# Nanobody variants against a Pseudopedobacter lipase helper protein

The target is a lipase helper protein from Pseudopedobacter, or possibly one domain of it.

Target sequence: MKRFFVTASLAMGLLMSAYAQDQKPAVKIPYYSQEFLDELKATPEQKAAINKLMDDFKAESKKVKANTALSEDEKKAEIAKLTKDRTAAYYKVLNEEQNQYIKTKRKQLATEATQTN

Starting nanobody: QVQLVESGGGLVQAGDSLRLACAASGITISDVSIGWFRQAPGKEREYIARIEKMDGDAYYADSVKGRYTISRDNAKNTAYLQMNSLKPEDTANYYCAAQADFFFGIGEHYYDYWGQGTQVTVSS

Computed backbone of the complex, before any changes:
């Protein structure tokens, strides 16, 4: 049986390289992108869990937006709760080192913004 | 409808302090990240500060670090920018902005909602 720990590196990298060549340097952290998850060195299990968080959020948000029994304020409140729950779950999927990496990157981007515009 | 309204601007002298407020309606301030931007005459709009919605961590551009403090009061649904040791170079129209989606971003195009601005003028 083949080991799966060596797979899946280049296809993601090639897509990121082509996309990045057409874009300005990123001044954001796109928390759910595969490019960022690769930067975090997320495991395949961590990536799958985070992808599911996004898929579940999209499905539940669509249901809330389509629910004619809810007022606009109620829809906003439900979406805010879904967002908060997803955010908490995201950080629980990651380990302490990965979460610290995110905080460090935020500080770096905030500092660099005044140098690049 | 989401609305952000800045207040607290005015004419002050170098070395003075001002506190800007950003009152939110149609959205809950704790459910968004808040950014402050400024635009001096003839210049592009500049990022100056951000407070993260989930953890409340604050981030600052180097030009204001140590002099400005961003904060929020969830009970009043309002964000604040405390500006100390003001310089003539701080003269600008100041905008608050809100981002509801989950990412860290400091460019103006990442923010979904904008206030109309409040003028700060610092005389020498």
């Amino acid at each position: 049986m083949k080991r799966f720990f060596v797979t899946a590196s280049l296809a993601m990298g090639l897509l990121m390289s082509a996309y990045a060549q057409d874009q300005k340097p990123a001044v954001k952290i796109p928390y759910y992108s595969q490019e960022f998850l690769d930067e975090l060195k997320a495991t395949p299990e961590q990536k799958a869990a985070i992808n599911k968080l996004m898929d579940d959020f999209k499905a539940e948000s669509k249901k809330v937006k389509a629910n004619t029994a809810l007022s606009e304020d109620e829809k906003k409140a439900e979406i805010a709760k879904l967002t908060k729950d997803r955010t908490a779950a995201y950080y629980k999927v990651l380990n302490e080192e990965q979460n610290q990496y995110i905080k460090t990157k935020r500080k770096q981007l905030a500092t660099e913004a005044t140098q690049t515009n | 409808q989401v609305q952000l309204v800045e207040s607290g601007g005015g004419l002050v002298q170098a070395g003075d302090s001002l506190r800007l407020a950003c009152a939110a309606s149609g959205i809950t301030i704790s459910d968004v990240s808040i950014g402050w931007f400024r635009q001096a005459p003839g210049k592009e709009r500049e990022y100056i500060a951000r407070i993260e919605k989930m953890d409340g961590d604050a981030y600052y551009a180097d030009s204001v670090k140590g002099r400005y403090t961003i904060s929020r009061d969830n009970a009043k649904n309002t964000a604040y920018l405390q500006m100390n040791s003001l310089k003539p170079e701080d003269t600008a129209n100041y905008y608050c902005a809100a981002q509801a989606d989950f990412f860290f971003g400091i460019g103006e195009h990442y923010y979904d909602y904008w206030g109309q601005g409040t003028q700060v003028t610092v005389s020498s």

The site combines a target loop, Ala26 to Tyr32, with helical surfaces, chiefly from Ala80 to Thr114, that mix basic and nonpolar side chains. All structures and outcomes here are computed predictions, plausible but unverified by experiment.

Each trial mutates the baseline, the best design so far. Mutated residues are the binder's, and their contact partners are the target's. Numbering runs sequentially along each chain, without an antibody scheme.

## CDR2 and CDR3 along the target's last helix

Trial 1. The starting nanobody has no reliable placement, so its contacts are unknown. What is the verdict on A58T, Y59W and I106V: tighter, looser or the same binding?

Prediction: Tighter, and this becomes the baseline. Trp59 lies against target Lys107, Ala110, Thr111 and Thr114, hydrogen-bonding to Thr111. Val106 meets Arg106, Leu109 and Ala110, while Thr58 grazes Lys107. The broad indole may anchor the binder, though no mutation is tested alone.

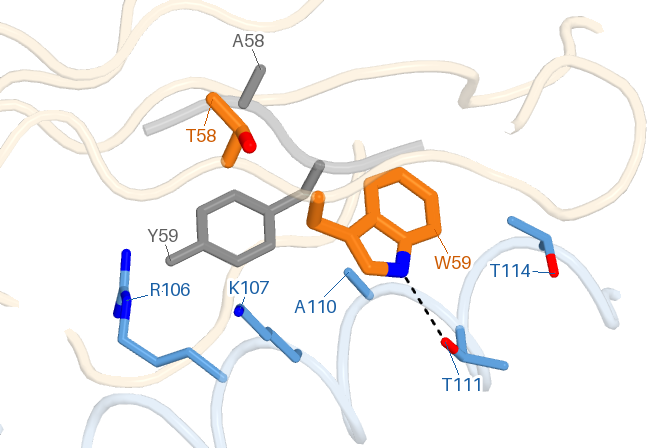
Y59W and A58T near target Lys107 and Thr111, with old side chains gray, new ones orange and target residues blue. Here and below, any dashes link polar atoms that lie close in one sampled model; the text follows the consensus of the predictions, so the two can differ.

Trial 2. Glu52 forms a salt bridge with target Arg106, Lys53 brushes Thr87, and Gly105 skims Arg106 and Leu109. With E52D, K53Q and G105Y, is binding tightened or loosened?

Prediction: Greatly loosened, by the look of it, with no dependable pose. Aspartate may fall short of the arginine, and tyrosine may crowd the space around glycine.

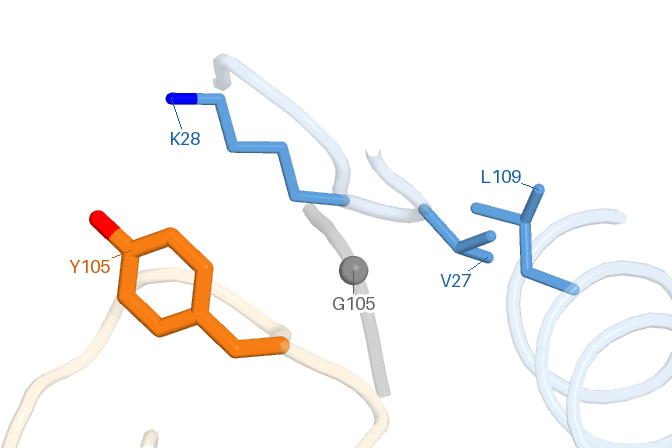
G105Y near target Val27, Lys28 and Leu109.

Trial 3. Phe104 nestles among target Tyr31, Phe36, Ile102, Lys105, Arg106 and Leu109, while Thr58 and Val106 touch the helix. Do T58N, F104L and V106Y give the target a stronger partner than the baseline?

Prediction: No, a much weaker one, whose placement is uncertain. Leucine may underfill the space between loop and helix, and tyrosine may be too bulky to replace valine.

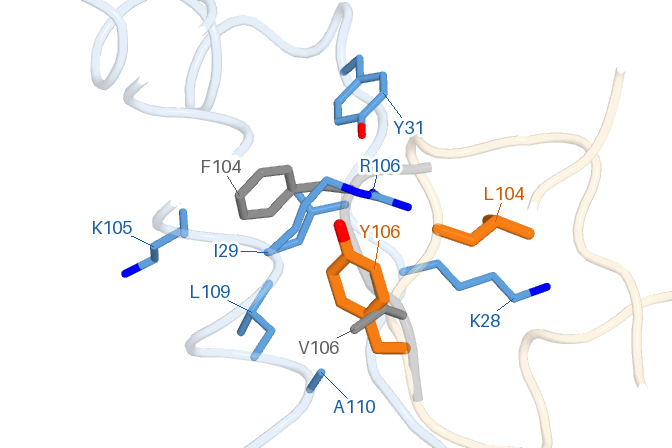
F104L and V106Y, overlaid on the baseline pose, near target Tyr31 and Leu109.

Trial 4. Phe102 rests on target Tyr31, Arg86, Thr87 and Tyr90, Phe103 on Lys28 and Pro30, and Gly105 lightly on the helix. Are F102N, F103L and G105D worth making?

Prediction: Probably not; binding is expected to fall sharply, and no clear pose emerges. Losing both rings plausibly removes much of the nonpolar contact.

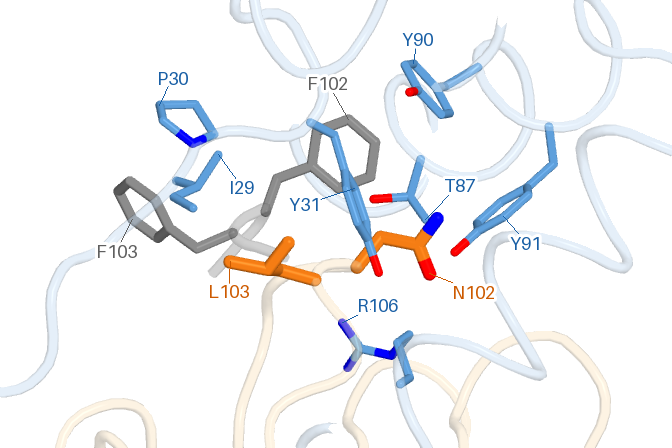
F103L and F102N, overlaid on the baseline pose, near target Pro30 and Tyr90.

Trial 5. Glu52 pairs with target Arg106, Phe104 spans loop and helix, and Gly107 just reaches Ala113. What is the verdict on E52D, F104V and G107R?

Prediction: Far looser, with no trustworthy contacts. Valine may be too small to stand in for the ring, and arginine adds positive charge near a basic helix.

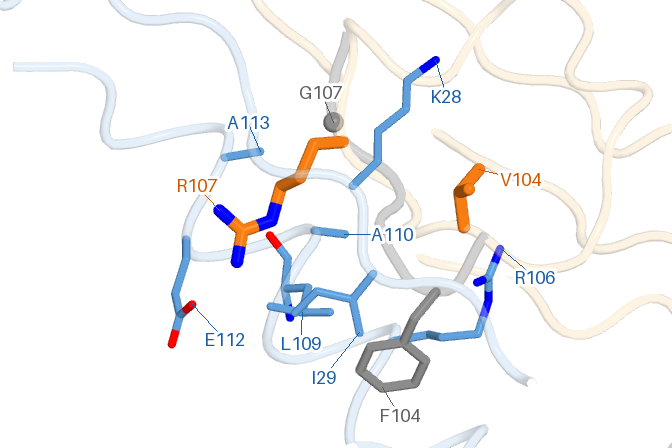
F104V and G107R, overlaid on the baseline pose, near target Ile29 and Ala113.

Trial 6. Asp31, in CDR1, forms a salt bridge with target Lys84, Phe103 lies on the loop, and Val106 on the helix. Do D31E, F103I and V106Q tighten or loosen binding?

Prediction: They appear to loosen it greatly, leaving the pose unresolved. Polar glutamine may suit the patch at target Leu109 and Ala110 poorly, though the other mutations could matter as much.

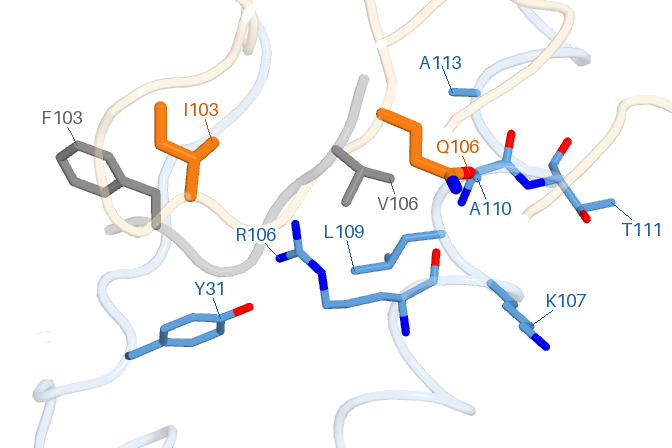
V106Q and F103I, overlaid on the baseline pose, near target Tyr31 and Ala110.

Trial 7. Lys53 grazes target Thr87, Trp59 covers the helix around Thr111, and His109 meets Pro25 and Ala26. Would K53A, W59Y and H109E make a stronger partner?

Prediction: No, a far weaker one, without a settled placement. Tyrosine may fail to reproduce the indole's breadth and hydrogen bond.

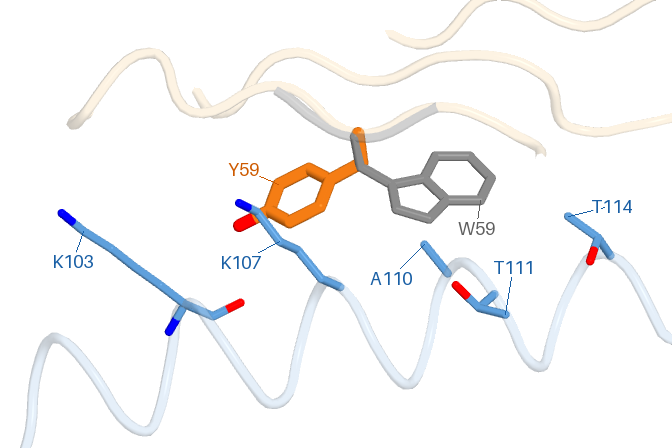
W59Y, overlaid on the baseline pose, near target Lys107 and Thr111.

Trial 8. Binder Met54 contacts target Thr87, Ala88 and Tyr91, while Trp59 and Gly105 face the last helix. Are M54D, W59Y and G105S worthwhile?

Prediction: Probably not; a large loss is expected, and the pose is unclear. Besides removing the indole, this set puts a charge on a largely nonpolar patch, which is probably costly.

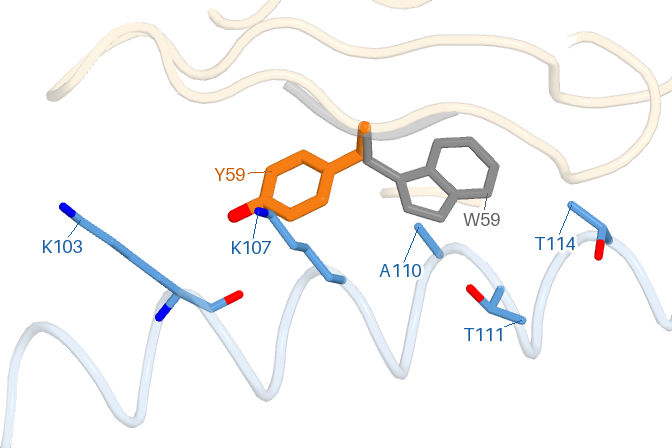
W59Y, overlaid on the baseline pose, near target Ala110 and Thr114.

Trial 9. Phe102 and Phe104 both touch target Tyr31, and Val106 leans on Leu109. How do F102D, F104D and V106D leave binding: tighter, looser or the same?

Prediction: Much looser, with no credible pose. Although the site is basic, aspartates apparently cannot replace hydrophobic packing, perhaps because stripping water from them costs too much.

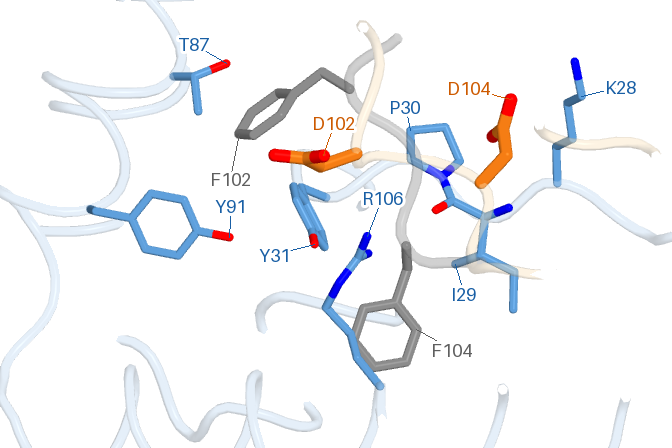
F104D and F102D, overlaid on the baseline pose, near target Tyr31 and Arg106.

## The helical face around target Thr87

Trial 10. Lys53 brushes target Thr87, binder Met54 covers Thr87, Ala88 and Tyr91, and Glu108 has no lasting partner. With K53S, M54F and E108R, is binding tightened or loosened?

Prediction: Tightened, it seems, giving a new baseline. Phe54 meets Thr87 and Tyr91, possibly benefiting from aromatic packing, while Ser53 and Arg108 make no steady contact. The pose shifts: binder Asp31, Tyr47 and Ala100 gain contacts, but Trp59 leaves target Thr114 and Phe103 leaves Lys28 and Pro30.

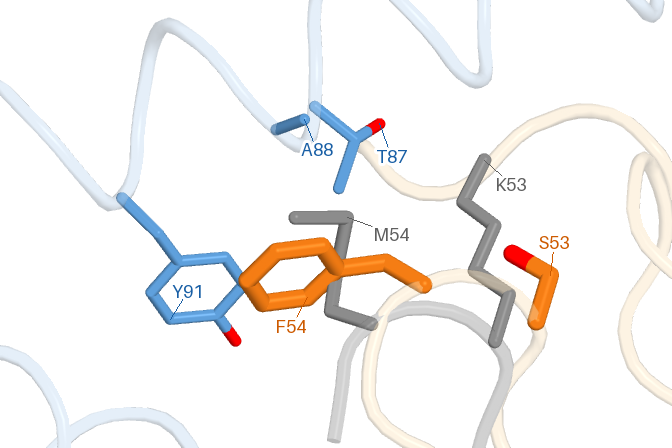
M54F and K53S near target Thr87, Ala88 and Tyr91.

Trial 11. Phe102 now touches target Tyr31, Thr87, Tyr90, Tyr91 and Arg106. Phe103 touches target Tyr31, Tyr32, Met54, Arg86, Thr87 and Tyr90, and Thr58 grazes Lys107. Do T58S, F102W and F103L give a stronger partner?

Prediction: No, a weaker one. Ser58 still grazes Lys107, but Trp102 keeps only Tyr31, Thr87 and Arg106, and Leu103 only Tyr31, Met54 and Arg86. Both lose target Tyr90, suggesting that the phenylalanine pair fits this aromatic surface better.

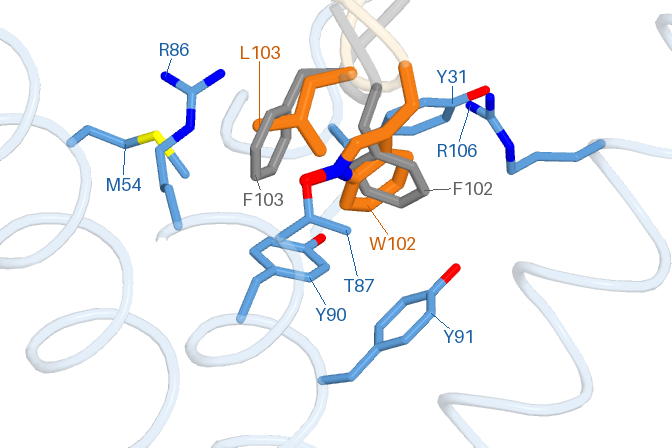
F103L and F102W near target Tyr31, Arg86 and Tyr90.

Trial 12. Ser53 and Arg108 lack steady partners, and Asp101 skims target Thr83. Are S53K, D101S and R108E worth making?

Prediction: Probably, yes. A large gain is expected, and this becomes the baseline. Ser101 and Glu108 have no steady partner, and Lys53 sits near the like-charged target Arg86, so their own contacts do not explain it. Another shift in pose may: Glu52 gains packing against Arg106, Trp59 regains Thr114, and Phe102 forms a backbone hydrogen bond with Tyr31, although binder Gln1, Asp31 and Tyr47 lose contacts.

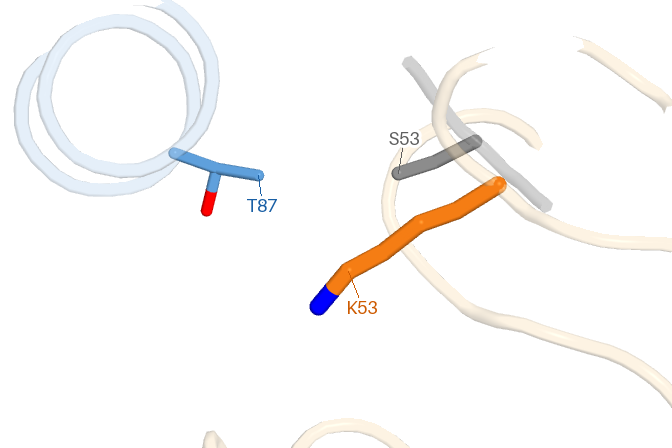
S53K near target Thr87.

## The charged rim and aromatic core

Trial 13. Asp57 forms a salt bridge with target Lys107, Phe103 lies along Lys28, Ile29 and Pro30, and Val106 stays on the helix. What is the verdict on D57V, F103E and V106D?

Prediction: Far looser, with no reliable placement. The likely trouble is that charge leaves a salt bridge and lands where nonpolar side chains fit.

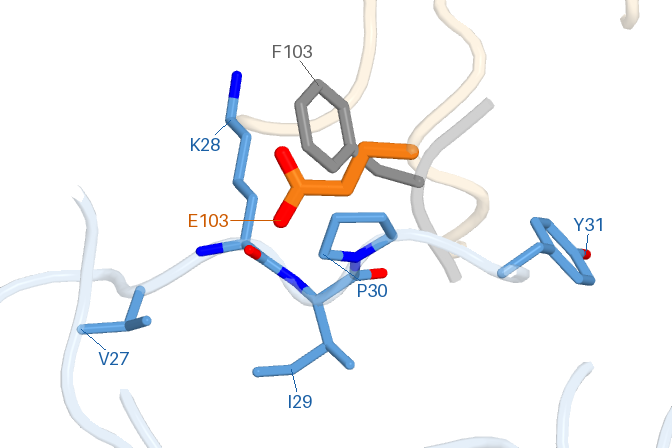
F103E, overlaid on the baseline pose, near target Lys28 and Pro30.

Trial 14. Trp59 hydrogen-bonds to target Thr111, Ala100 has no steady contact, and Val106 meets Arg106, Leu109 and Ala110. Do W59Y, A100K and V106L tighten or loosen binding?

Prediction: They seem to loosen it greatly. Tyr59 hydrogen-bonds to Arg106 and loses Thr111 and Thr114. Leu106 packs only against Ala110, with a backbone hydrogen bond to Val27, and Lys100 finds no partner. Salt bridges also rearrange, suggesting a disturbed fit along the helix.

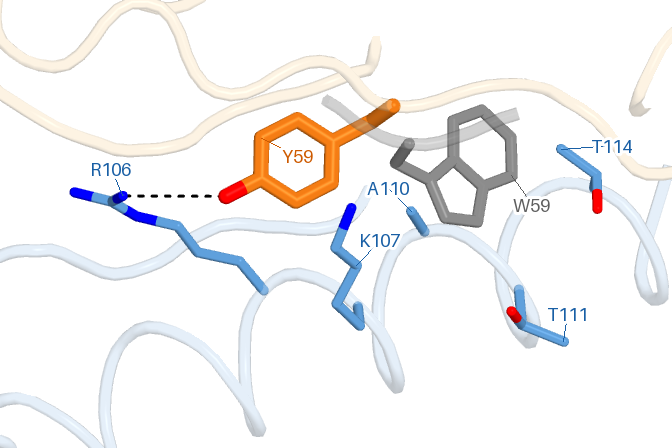
W59Y near target Arg106, Ala110 and Thr111.

Trial 15. Phe54 rests on target Ala88 and Tyr91, while Asp55 and Asp57 pair with Lys103 and Lys107 respectively. Would F54L, D55E and D57S make a stronger partner?

Prediction: No, a much weaker one, of uncertain pose. Serine cannot form a salt bridge, glutamate may misplace its charge, and leucine may cover the target's tyrosine less well.

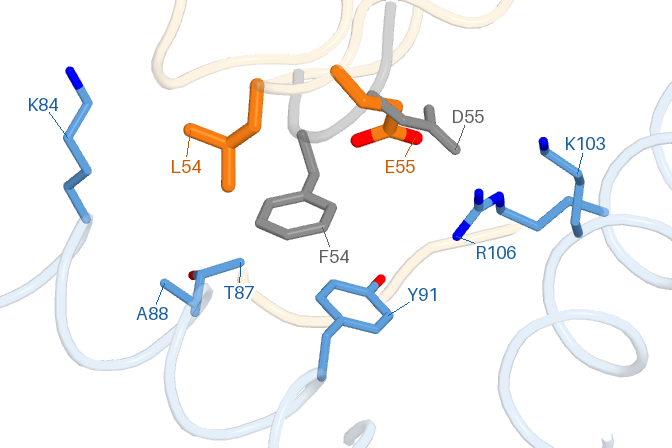
F54L and D55E, overlaid on the baseline pose, near target Tyr91 and Lys103.

Trial 16. Ser30 brushes target Lys84, Asp55 pairs with Lys103, and Phe102 sits among target Tyr31, Tyr32, Met54, Arg86 and Tyr90. Are S30Q, D55E and F102Q worthwhile?

Prediction: Probably not; modelled binding drops steeply, with no clear pose. Glutamine is likely a poor substitute for a ring in this tyrosine-lined pocket.

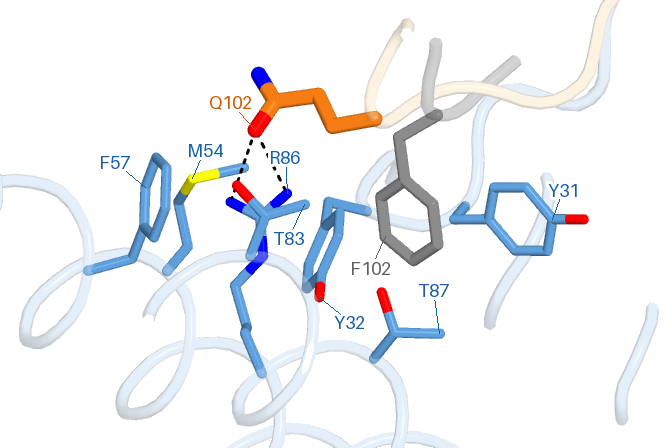
F102Q near target Tyr31, Tyr32 and Met54.

Trial 17. Asp31 pairs with target Lys84, while Phe102 and Phe104 pack around Tyr31. With D31N, F102M and F104A, is binding tighter, looser or the same?

Prediction: Much looser, and the binder cannot be placed with confidence. Losing the salt bridge and both rings may all contribute.

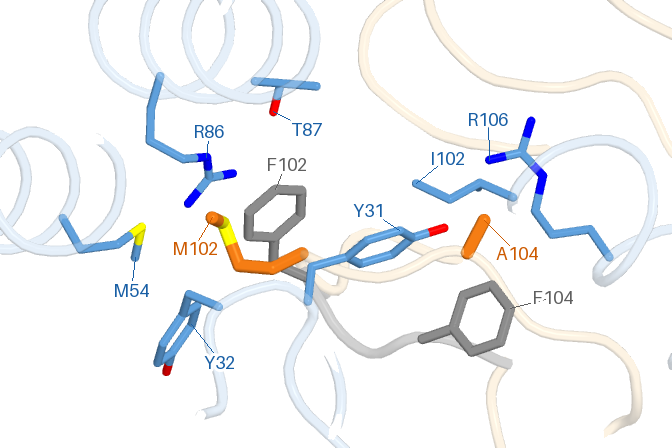
F102M and F104A, overlaid on the baseline pose, near target Tyr31 and Arg106.

## The whole interface

The best design is that of trial 12, which carries M54F, A58T, Y59W, D101S and I106V and is predicted to bind far better than the start.

Final sequence: QVQLVESGGGLVQAGDSLRLACAASGITISDVSIGWFRQAPGKEREYIARIEKFDGDTWYADSVKGRYTISRDNAKNTAYLQMNSLKPEDTANYYCAAQASFFFGVGEHYYDYWGQGTQVTVSS

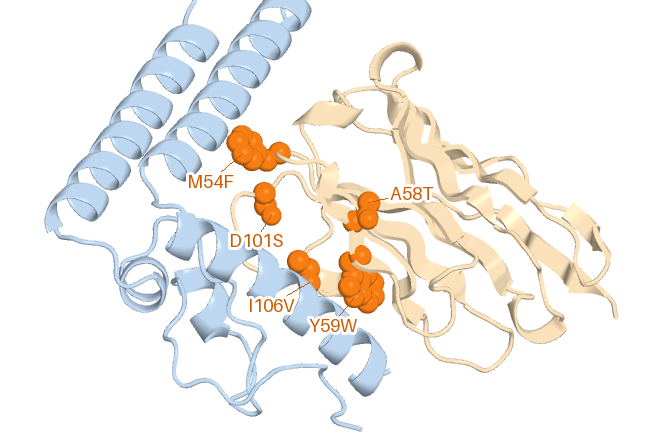
The final complex, with the target pale blue, the binder pale orange and side chains that differ from the start as orange spheres.

Because mutations come in groups, preferences at single positions are inferences. The predictions favor a hydrophobic CDR3: Phe102 in the tyrosine-lined pocket, Phe103 along the target loop, Phe104 between loop and helix, and compact Val106 beside target Leu109. Backbone hydrogen bonds to target Ile29 and Tyr31 support this core.

In CDR2, they favor broad aromatics, with Trp59 on the last helix and Phe54 against target Tyr91. Around these they favor acids, with binder Asp31, Glu52, Asp55 and Asp57 facing target Lys84, Arg106, Lys103 and Lys107 respectively.

They disfavor sets that shrink the aromatics, put polar or charged groups in the core, replace binder Gly105, enlarge Val106, or alter the reach or charge of those acids.